Our target was Immunity protein 22, a bacterial protein, with this sequence: MEQEGFVSVWAGVFETDQALKEYFDDIAGRDISPFSLDFFDGCDIYPFDIDFSERSVHEFTTDPEVLVCHYSEGTAIGPELKKLFPQGLEQPCNTAILVYNYRYDPEESGFNPNAPVTFLGAVPCDLD

The binder was a 118-residue nanobody, which began as: QVQLQESGGGLVQAGGSLRLSCAASGSITNVTEMGWYRQAPGKEREFVAAIPANGRTDYADSVKGRFTISRDNAKNTVYLQMNSLKPEDTAVYYCAVLTTGPSVKYYWGQGTQVTVSS

Co-folded model of the target and the binder:
């Protein structure tokens, strides 16, 4: 749900920026995306404000601070993710998906455990 | 690589029923959704029904209330129960599997013909 002062973060692996882009593309004109199918029960193509999100493919890492260092609020988000993953991520990831002012709850809609990304958590992040 | 095998198509009278099956085999990881599309002669392939890995089923408006999609996860098989069939349902029906990692890919079956006569 939309909630100021939080960012929801997913991490995973994509081959290319184009593959990541396709994860958010409309499926056959149904007004849903693969991402929304995996994490939001397919209820809309983006059931959050897409303009308040970031995603890109970068280097592989298990370090949560490296994972988000390229993003707008990476300096604020990295330390918060480190608290959740003090030993690092379970596997190397090259991609993060950040949804600002949103507190995702996987228990409300369920999620696809076979998705290419894993929800890491919703952490504090104040946008100026 | 995913391989899809469809069965259950055929000729049926209007008002009748058919049940399509699609068995998926091979490397079936990162499945987001399984479903059915159809293509009538001279028309574009259109969405019929889908069942996502973690969510509720979805149907094209033209088949709601008449068609039911279901799956057996132990067999990696999806079914389409088609009731109250109409001549306009005549098409080749294709099973589809959407996988999403490390890239988004659709896998398609060879198709099975459904012919509904009046």
């Amino acid at each position: 749900m939309e909630q100021e002062g939080f960012v929801s973060v997913w991490a995973g692996v994509f081959e290319t920026d184009q593959a990541l882009k396709e994860y958010f593309d409309d499926i056959a004109g149904r007004d849903i995306s693969p991402f929304s199918l995996d994490f939001f029960d397919g209820c809309d193509i983006y059931p959050f404000d897409i303009d308040f999100s970031e995603r890109s493919v970068h280097e592989f890492t298990t370090d949560p601070e490296v994972l988000v260092c390229h993003y707008s609020e990476g300096t604020a988000i990295g330390p918060e993710l480190k608290k959740l993953f003090p030993q690092g991520l379970e596997q190397p990831c090259n991609t993060a998906i950040l949804v600002y002012n949103y507190r995702y709850d996987p228990e409300e809609s369920g999620f696809n455990p076979n998705a290419p990304v894993t929800f890491l958590g919703a952490v504090p992040c104040d946008l100026d | 690589q995913v391989q899809l095998q469809e069965s259950g198509g055929g000729l049926v009278q209007a008002g009748g029923s058919l049940r399509l099956s699609c068995a998926a085999s091979g490397s079936i990881t990162n499945v987001t959704e399984m479903g059915w599309y159809r293509q009538a002669p001279g028309k574009e392939r259109e969405f019929v029904a889908a069942i996502p890995a973690n969510g509720r089923t979805d149907y094209a408006d033209s088949v709601k209330g008449r068609f039911t999609i279901s799956r057996d996860n132990a067999k990696n098989t999806v079914y389409l129960q088609m009731n109250s069939l109409k001549p306009e349902d005549t098409a080749v029906y294709y099973c589809a599997v959407l996988t999403t990692g490390p890239s988004v890919k659709y896998y398609w079956g060879q198709g099975t013909q459904v012919t509904v006569s009046s």

The site combined helical target residues, including Tyr23, Pro34, Leu37 and Asp38, with loops bearing Ile27, Arg30, Asp41 and the stretch from Phe111 to Pro116. We number sequentially along each chain, without an antibody scheme. All structures and binding effects here were model predictions, and experiments might show otherwise. Each design was built on the best so far, which we call the parent sequence.

## Design 1: T32L and Y106L

We began with T32L in CDR1 and Y106L in CDR3. The binder's Thr32 rested on target Leu37 and hydrogen-bonded to Asp38, while its Tyr106 grazed target Ile27. Scored against the target, the variant gave essentially no change in predicted affinity, so the parent sequence stayed. Leu32 lay against target Pro34, Leu37 and Asp38, perhaps trading the hydrogen bond for packing of similar worth.

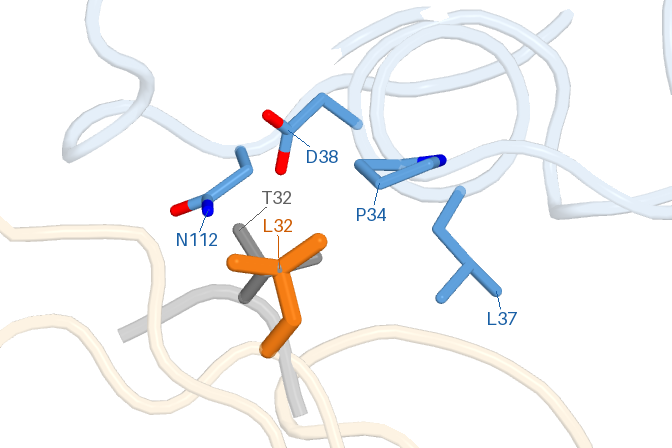
T32L, with the old side chain gray, the new one orange, and target Pro34, Leu37 and Asp38 blue. Only one of the repeated predictions is pictured each time, with dashes for its possible hydrogen bonds; the text counts only contacts that most of the models share.

## Design 2: G55S and T100I

Next came G55S in CDR2, where glycine brushed target Asp41, and T100I in CDR3, where threonine met target Tyr23 and Pro116. Judged against the parent sequence, the pair diminished predicted binding. Ser55 added no contact, while Ile100 kept both partners and gained target Pro34, so the contacts did not explain the loss.

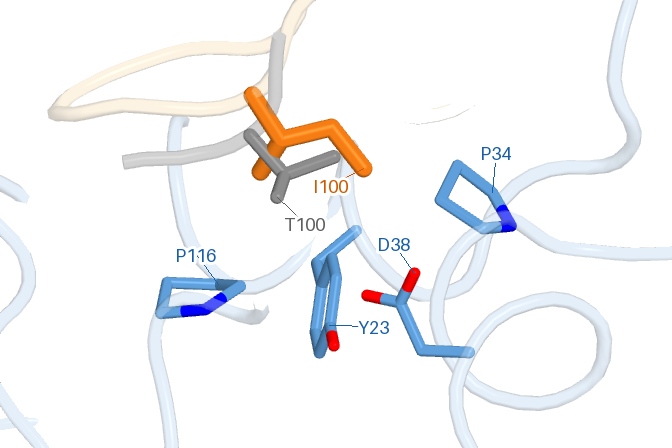
T100I beside target Tyr23, Pro34 and Pro116.

## Design 3: T100Y

T100Y alone replaced that same threonine beside target Tyr23 and Pro116. When we introduced it, we saw looser predicted binding. The tyrosine could not be placed reliably; its ring may have been too large for the space.

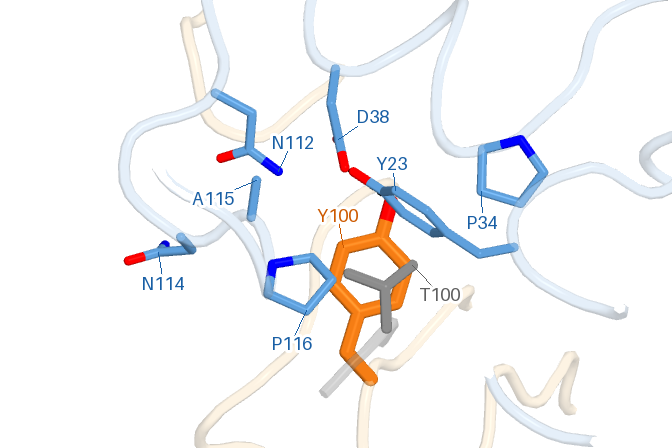
T100Y with target Tyr23, Pro34, Asp38 and Pro116.

## Design 4: R56L and L98N

R56L changed a CDR2 arginine that made a backbone hydrogen bond with target Asp41, and L98N a CDR3 leucine that skimmed target Ile27. Set against the parent sequence, the variant's predicted binding was far inferior. No dependable arrangement emerged. Removing a positive charge near an aspartate could have hurt, as could making a hydrophobic position polar.

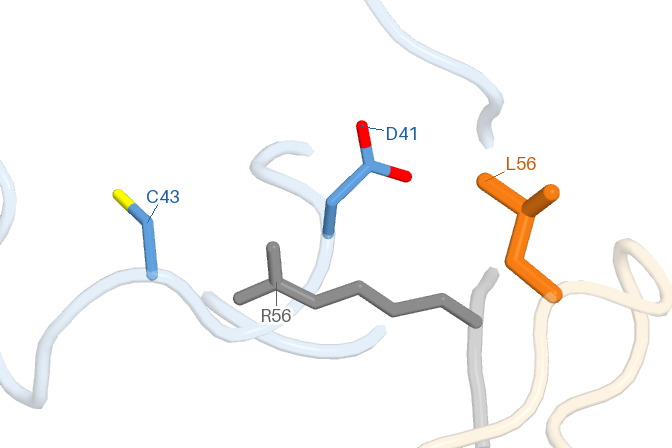
R56L near target Asp41 and Cys43.

## Design 5: T32P and T100H

T32P and T100H replaced two binder threonines, the first touching target Leu37 and Asp38, the second Tyr23 and Pro116. This variant showed reduced binding in the prediction. Its geometry was uncertain, but proline may have strained CDR1, or histidine crowded CDR3.

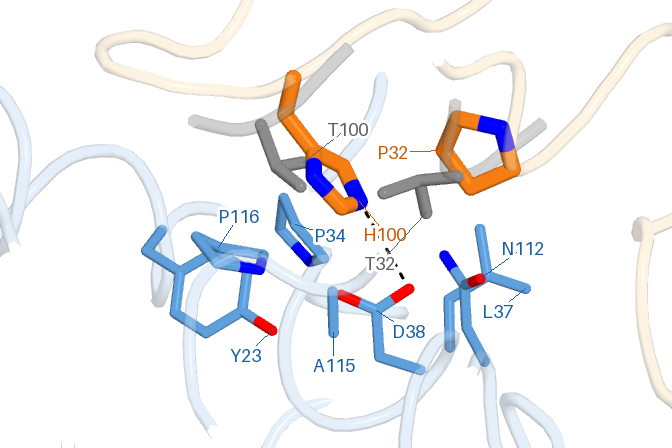
T32P and T100H among target Tyr23, Leu37, Asp38 and Pro116.

## Design 6: A50W and Y106W

A50W in CDR2 and Y106W in CDR3 altered residues lightly touching target Arg30 and Ile27, respectively. Against the target, the result was a large loss in predicted affinity. Neither tryptophan had a well-defined placement, and one or both may have been too bulky.

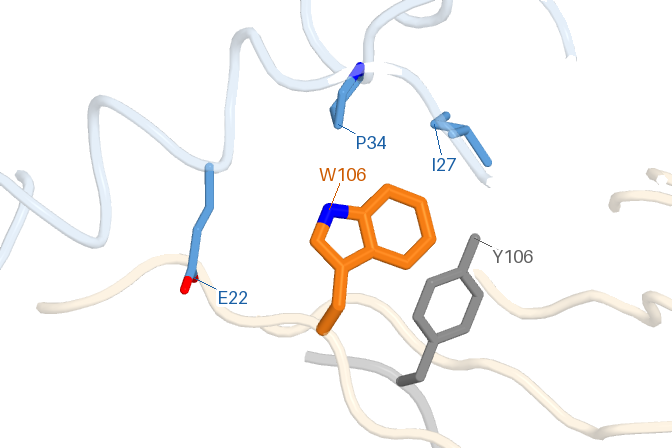
Y106W with target Glu22, Ile27 and Pro34.

## Design 7: T32R

T32R put a positive charge where the binder's threonine had hydrogen-bonded to target Asp38. Compared with the parent sequence, it weakened computed binding. There was no trustworthy structure to inspect. Possibly the long, charged chain fitted poorly beside target Leu37, despite the nearby acid.

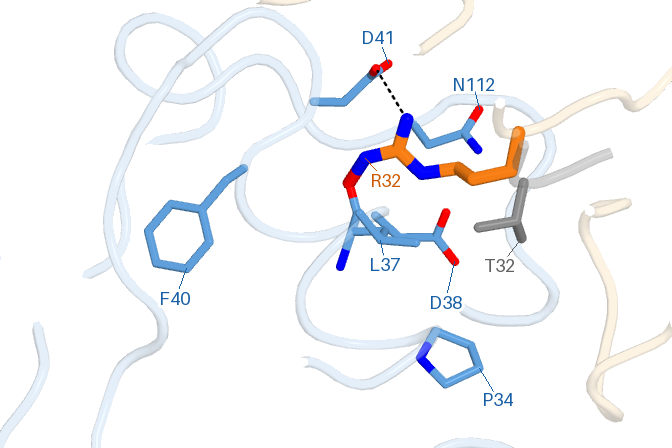
T32R near target Leu37, Asp38 and Asp41.

## Design 8: T32I

T32I kept threonine's branched shape but removed its hydroxyl, again beside target Leu37 and Asp38. On making this edit, we saw predicted binding hold about steady, and it was not kept. Ile32 contacted target Pro34 and Leu37, suggesting once more that packing could make up for the hydrogen bond.

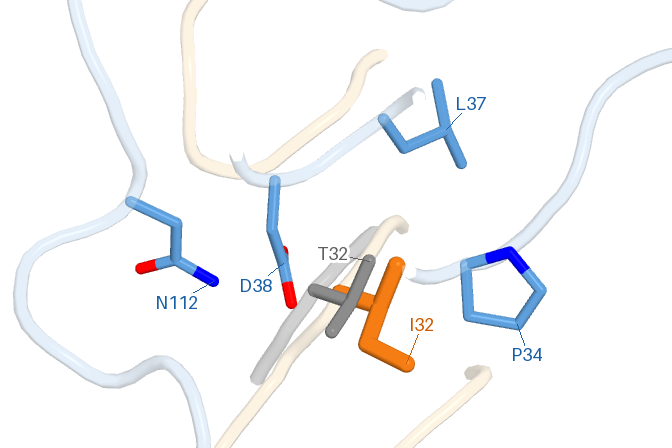
T32I beside target Pro34, Leu37 and Asp38.

## Design 9: N30S and E33V

N30S and E33V both fell in CDR1. The binder's Asn30 just reached target Asn114 and Ala115, while its Glu33 formed a salt bridge with target Arg30 and leaned on Leu37. Beside the parent sequence, the variant proved far inferior in modelled binding. Its contacts were unresolved. Valine cannot form that bridge, a plausible cause, although E33V was never tried alone.

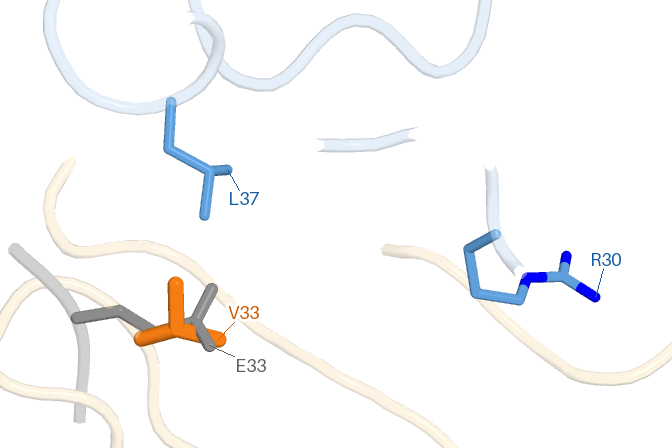
E33V with target Arg30 and Leu37.

## Design 10: L98T and P102E

In CDR3, L98T changed the leucine skimming target Ile27, and P102E a proline that lay on target Glu15, their backbones hydrogen-bonded. The variant showed reduced predicted binding. Thr98 still grazed Ile27, but Glu102 brought its negative charge close to that of Glu15, so repulsion probably contributed. The binder's Arg56 also lost its hydrogen bond to target Asp41.

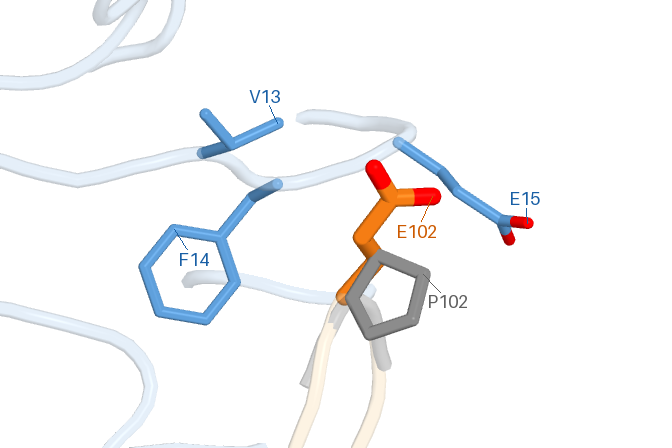
P102E near target Val13, Phe14 and Glu15.

## Design 11: R56H and G101S

R56H replaced the arginine with the backbone hydrogen bond to target Asp41, and G101S a CDR3 glycine in faint contact with target Pro116. Scored against the target, this variant gained predicted affinity and became the parent sequence.

His56 kept the backbone bond and added another hydrogen bond and packing with Asp41, while Ser101 settled against Pro116. Binder Thr100 gained a hydrogen bond to target Asp38, though some packing elsewhere disappeared. A closer fit around these aspartates may have helped, but neither edit could be credited alone.

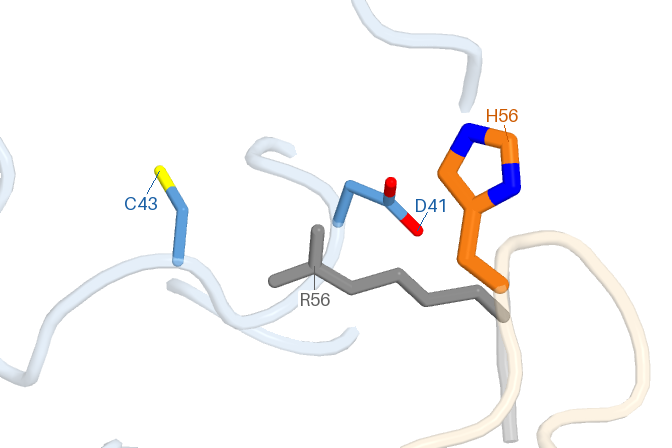
R56H beside target Asp41 and Cys43.

## Design 12: A50V and P102S

A50V enlarged the alanine next to target Arg30, and P102S replaced the proline, which now only brushed target Val13 and Pro116. Judged against the new parent sequence, they sharply diminished predicted binding. The complex could not be modelled with confidence. Valine might have been crowded, like tryptophan before it, or losing proline might have loosened CDR3.

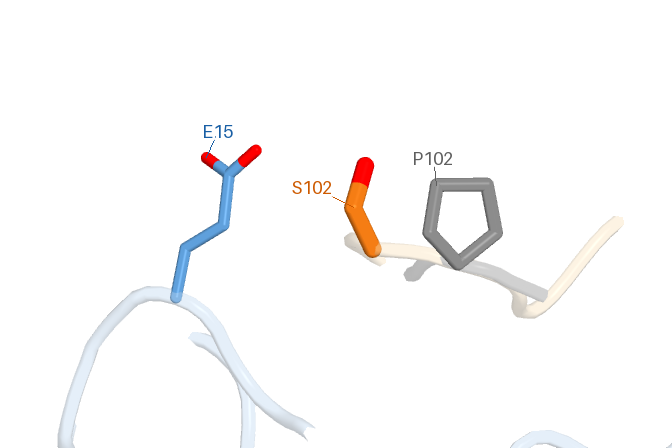
P102S with target Glu15.

## Design 13: N30D

N30D put an acid in place of the CDR1 asparagine, by now resting on target Asn114. When we introduced it, we saw roughly steady predicted binding, and the parent sequence stayed. Asp30 added a hydrogen bond to Asn114, perhaps offset by the cost of drawing a charge out of water.

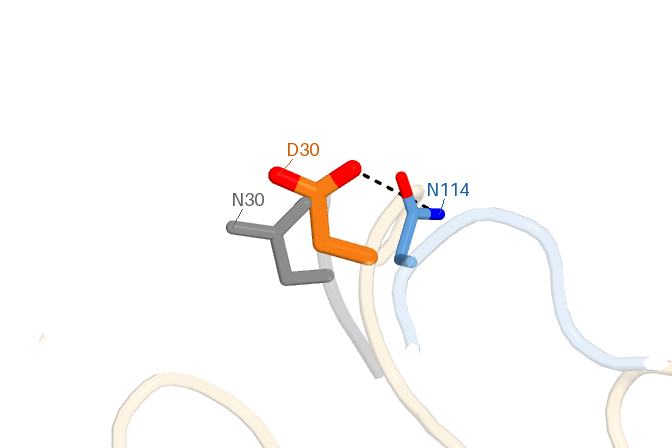
N30D beside target Asn114.

## Design 14: Y106L

Y106L returned on its own, with the binder's tyrosine now lying against target Ile27. Set against the parent sequence, its predicted binding was superior, and it was carried forward. Leu106 merely grazed target Ala28, so new contacts did not explain the gain. A smaller side chain may have let CDR3 sit more comfortably, a benefit that T32L or the earlier background could have hidden in the first design.

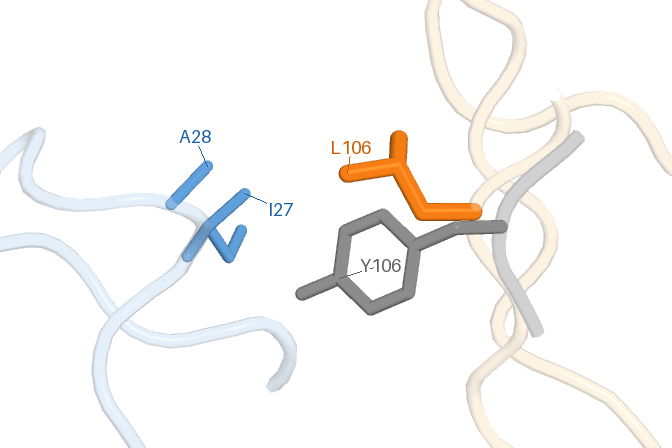
Y106L near target Ile27 and Ala28.

## Design 15: V104I and L106F

V104I and L106F enlarged two CDR3 residues, the valine on target Tyr23 and Pro34 and the leucine near target Ala28. The variant showed greatly reduced predicted binding. Yet Ile104 additionally reached target Glu22 and Phe106 met Ile27, while binder Thr100 lost its packing against Pro34. The extra bulk may have displaced the loop.

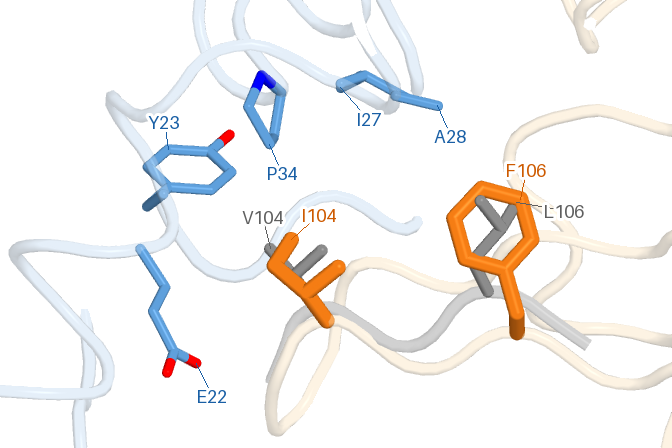
V104I and L106F among target Glu22, Tyr23, Ile27 and Pro34.

## Design 16: P52R and D58N

In CDR2, P52R replaced a proline with no consistent target contact, and D58N an aspartate salt-bridged to target Arg30. Against the target, predicted affinity hardly changed, and neither edit was kept. Arg52 hydrogen-bonded to the target backbone at Leu37, Phe40 and Asp41, while Asn58 gave up the bridge. The two effects may have cancelled.

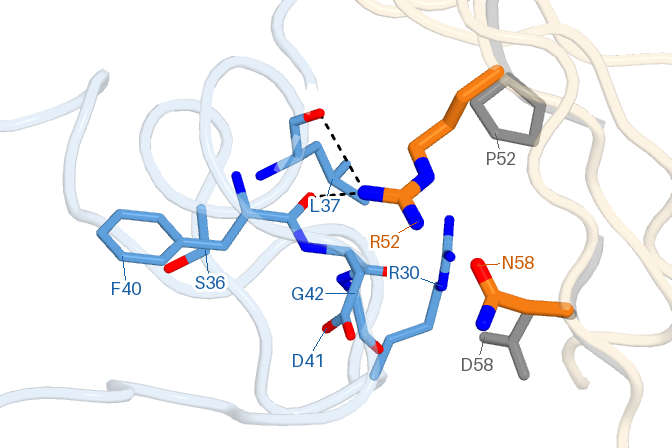
P52R and D58N with target Arg30, Leu37, Phe40 and Asp41.

## Design 17: T29S and D58K

T29S trimmed a CDR1 threonine that brushed target Asn114, and D58K reversed the charge of the aspartate paired with target Arg30. Judged against the parent sequence, the pair improved predicted binding and was kept. Ser29 still made only slight contact, but Lys58 switched to target Asp41, forming a salt bridge and a hydrogen bond to its backbone. Since binder Glu33 still paired with Arg30, this may have satisfied both target charges, though the edits were not separated.

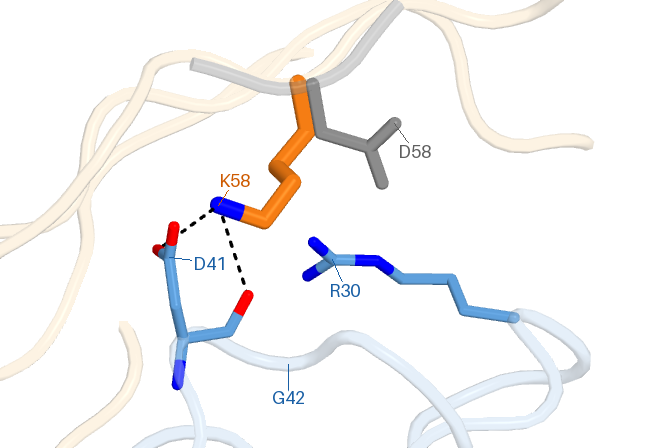
D58K near target Arg30, Asp41 and Gly42.

## The resulting nanobody

That design was the best overall. It carried T29S, R56H, D58K, G101S and Y106L, with a confidently modelled interface and far better predicted binding than the start.

Its sequence was: QVQLQESGGGLVQAGGSLRLSCAASGSISNVTEMGWYRQAPGKEREFVAAIPANGHTKYADSVKGRFTISRDNAKNTVYLQMNSLKPEDTAVYYCAVLTTSPSVKLYWGQGTQVTVSS

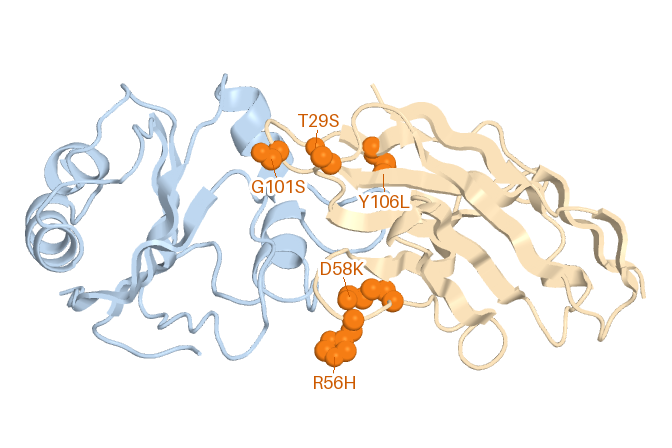
The whole final complex, with the target pale blue, the binder pale orange, and side chains that differ from the start as orange spheres.

So what did this target want? The predictions favored a binder with an acid at position 33 facing target Arg30, and with histidine at 56 and lysine at 58 engaging target Asp41. They favored compact side chains in CDR3: Thr100 and Val104 on target Tyr23 and Pro34, the threonine also bonding to Asp38, then Ser101 on target Pro116, and leucine over an aromatic ring at 106. Binder position 32, on target Leu37, accepted threonine or a modest aliphatic residue, but fared worse with arginine.

The predictions also discouraged enlarging binder positions 50, 100 and 104, replacing Leu98 or Pro102, and putting an acid beside target Glu15, although most of those warnings came from paired edits. Overall, they favored matched charges and modest size over simply adding contacts.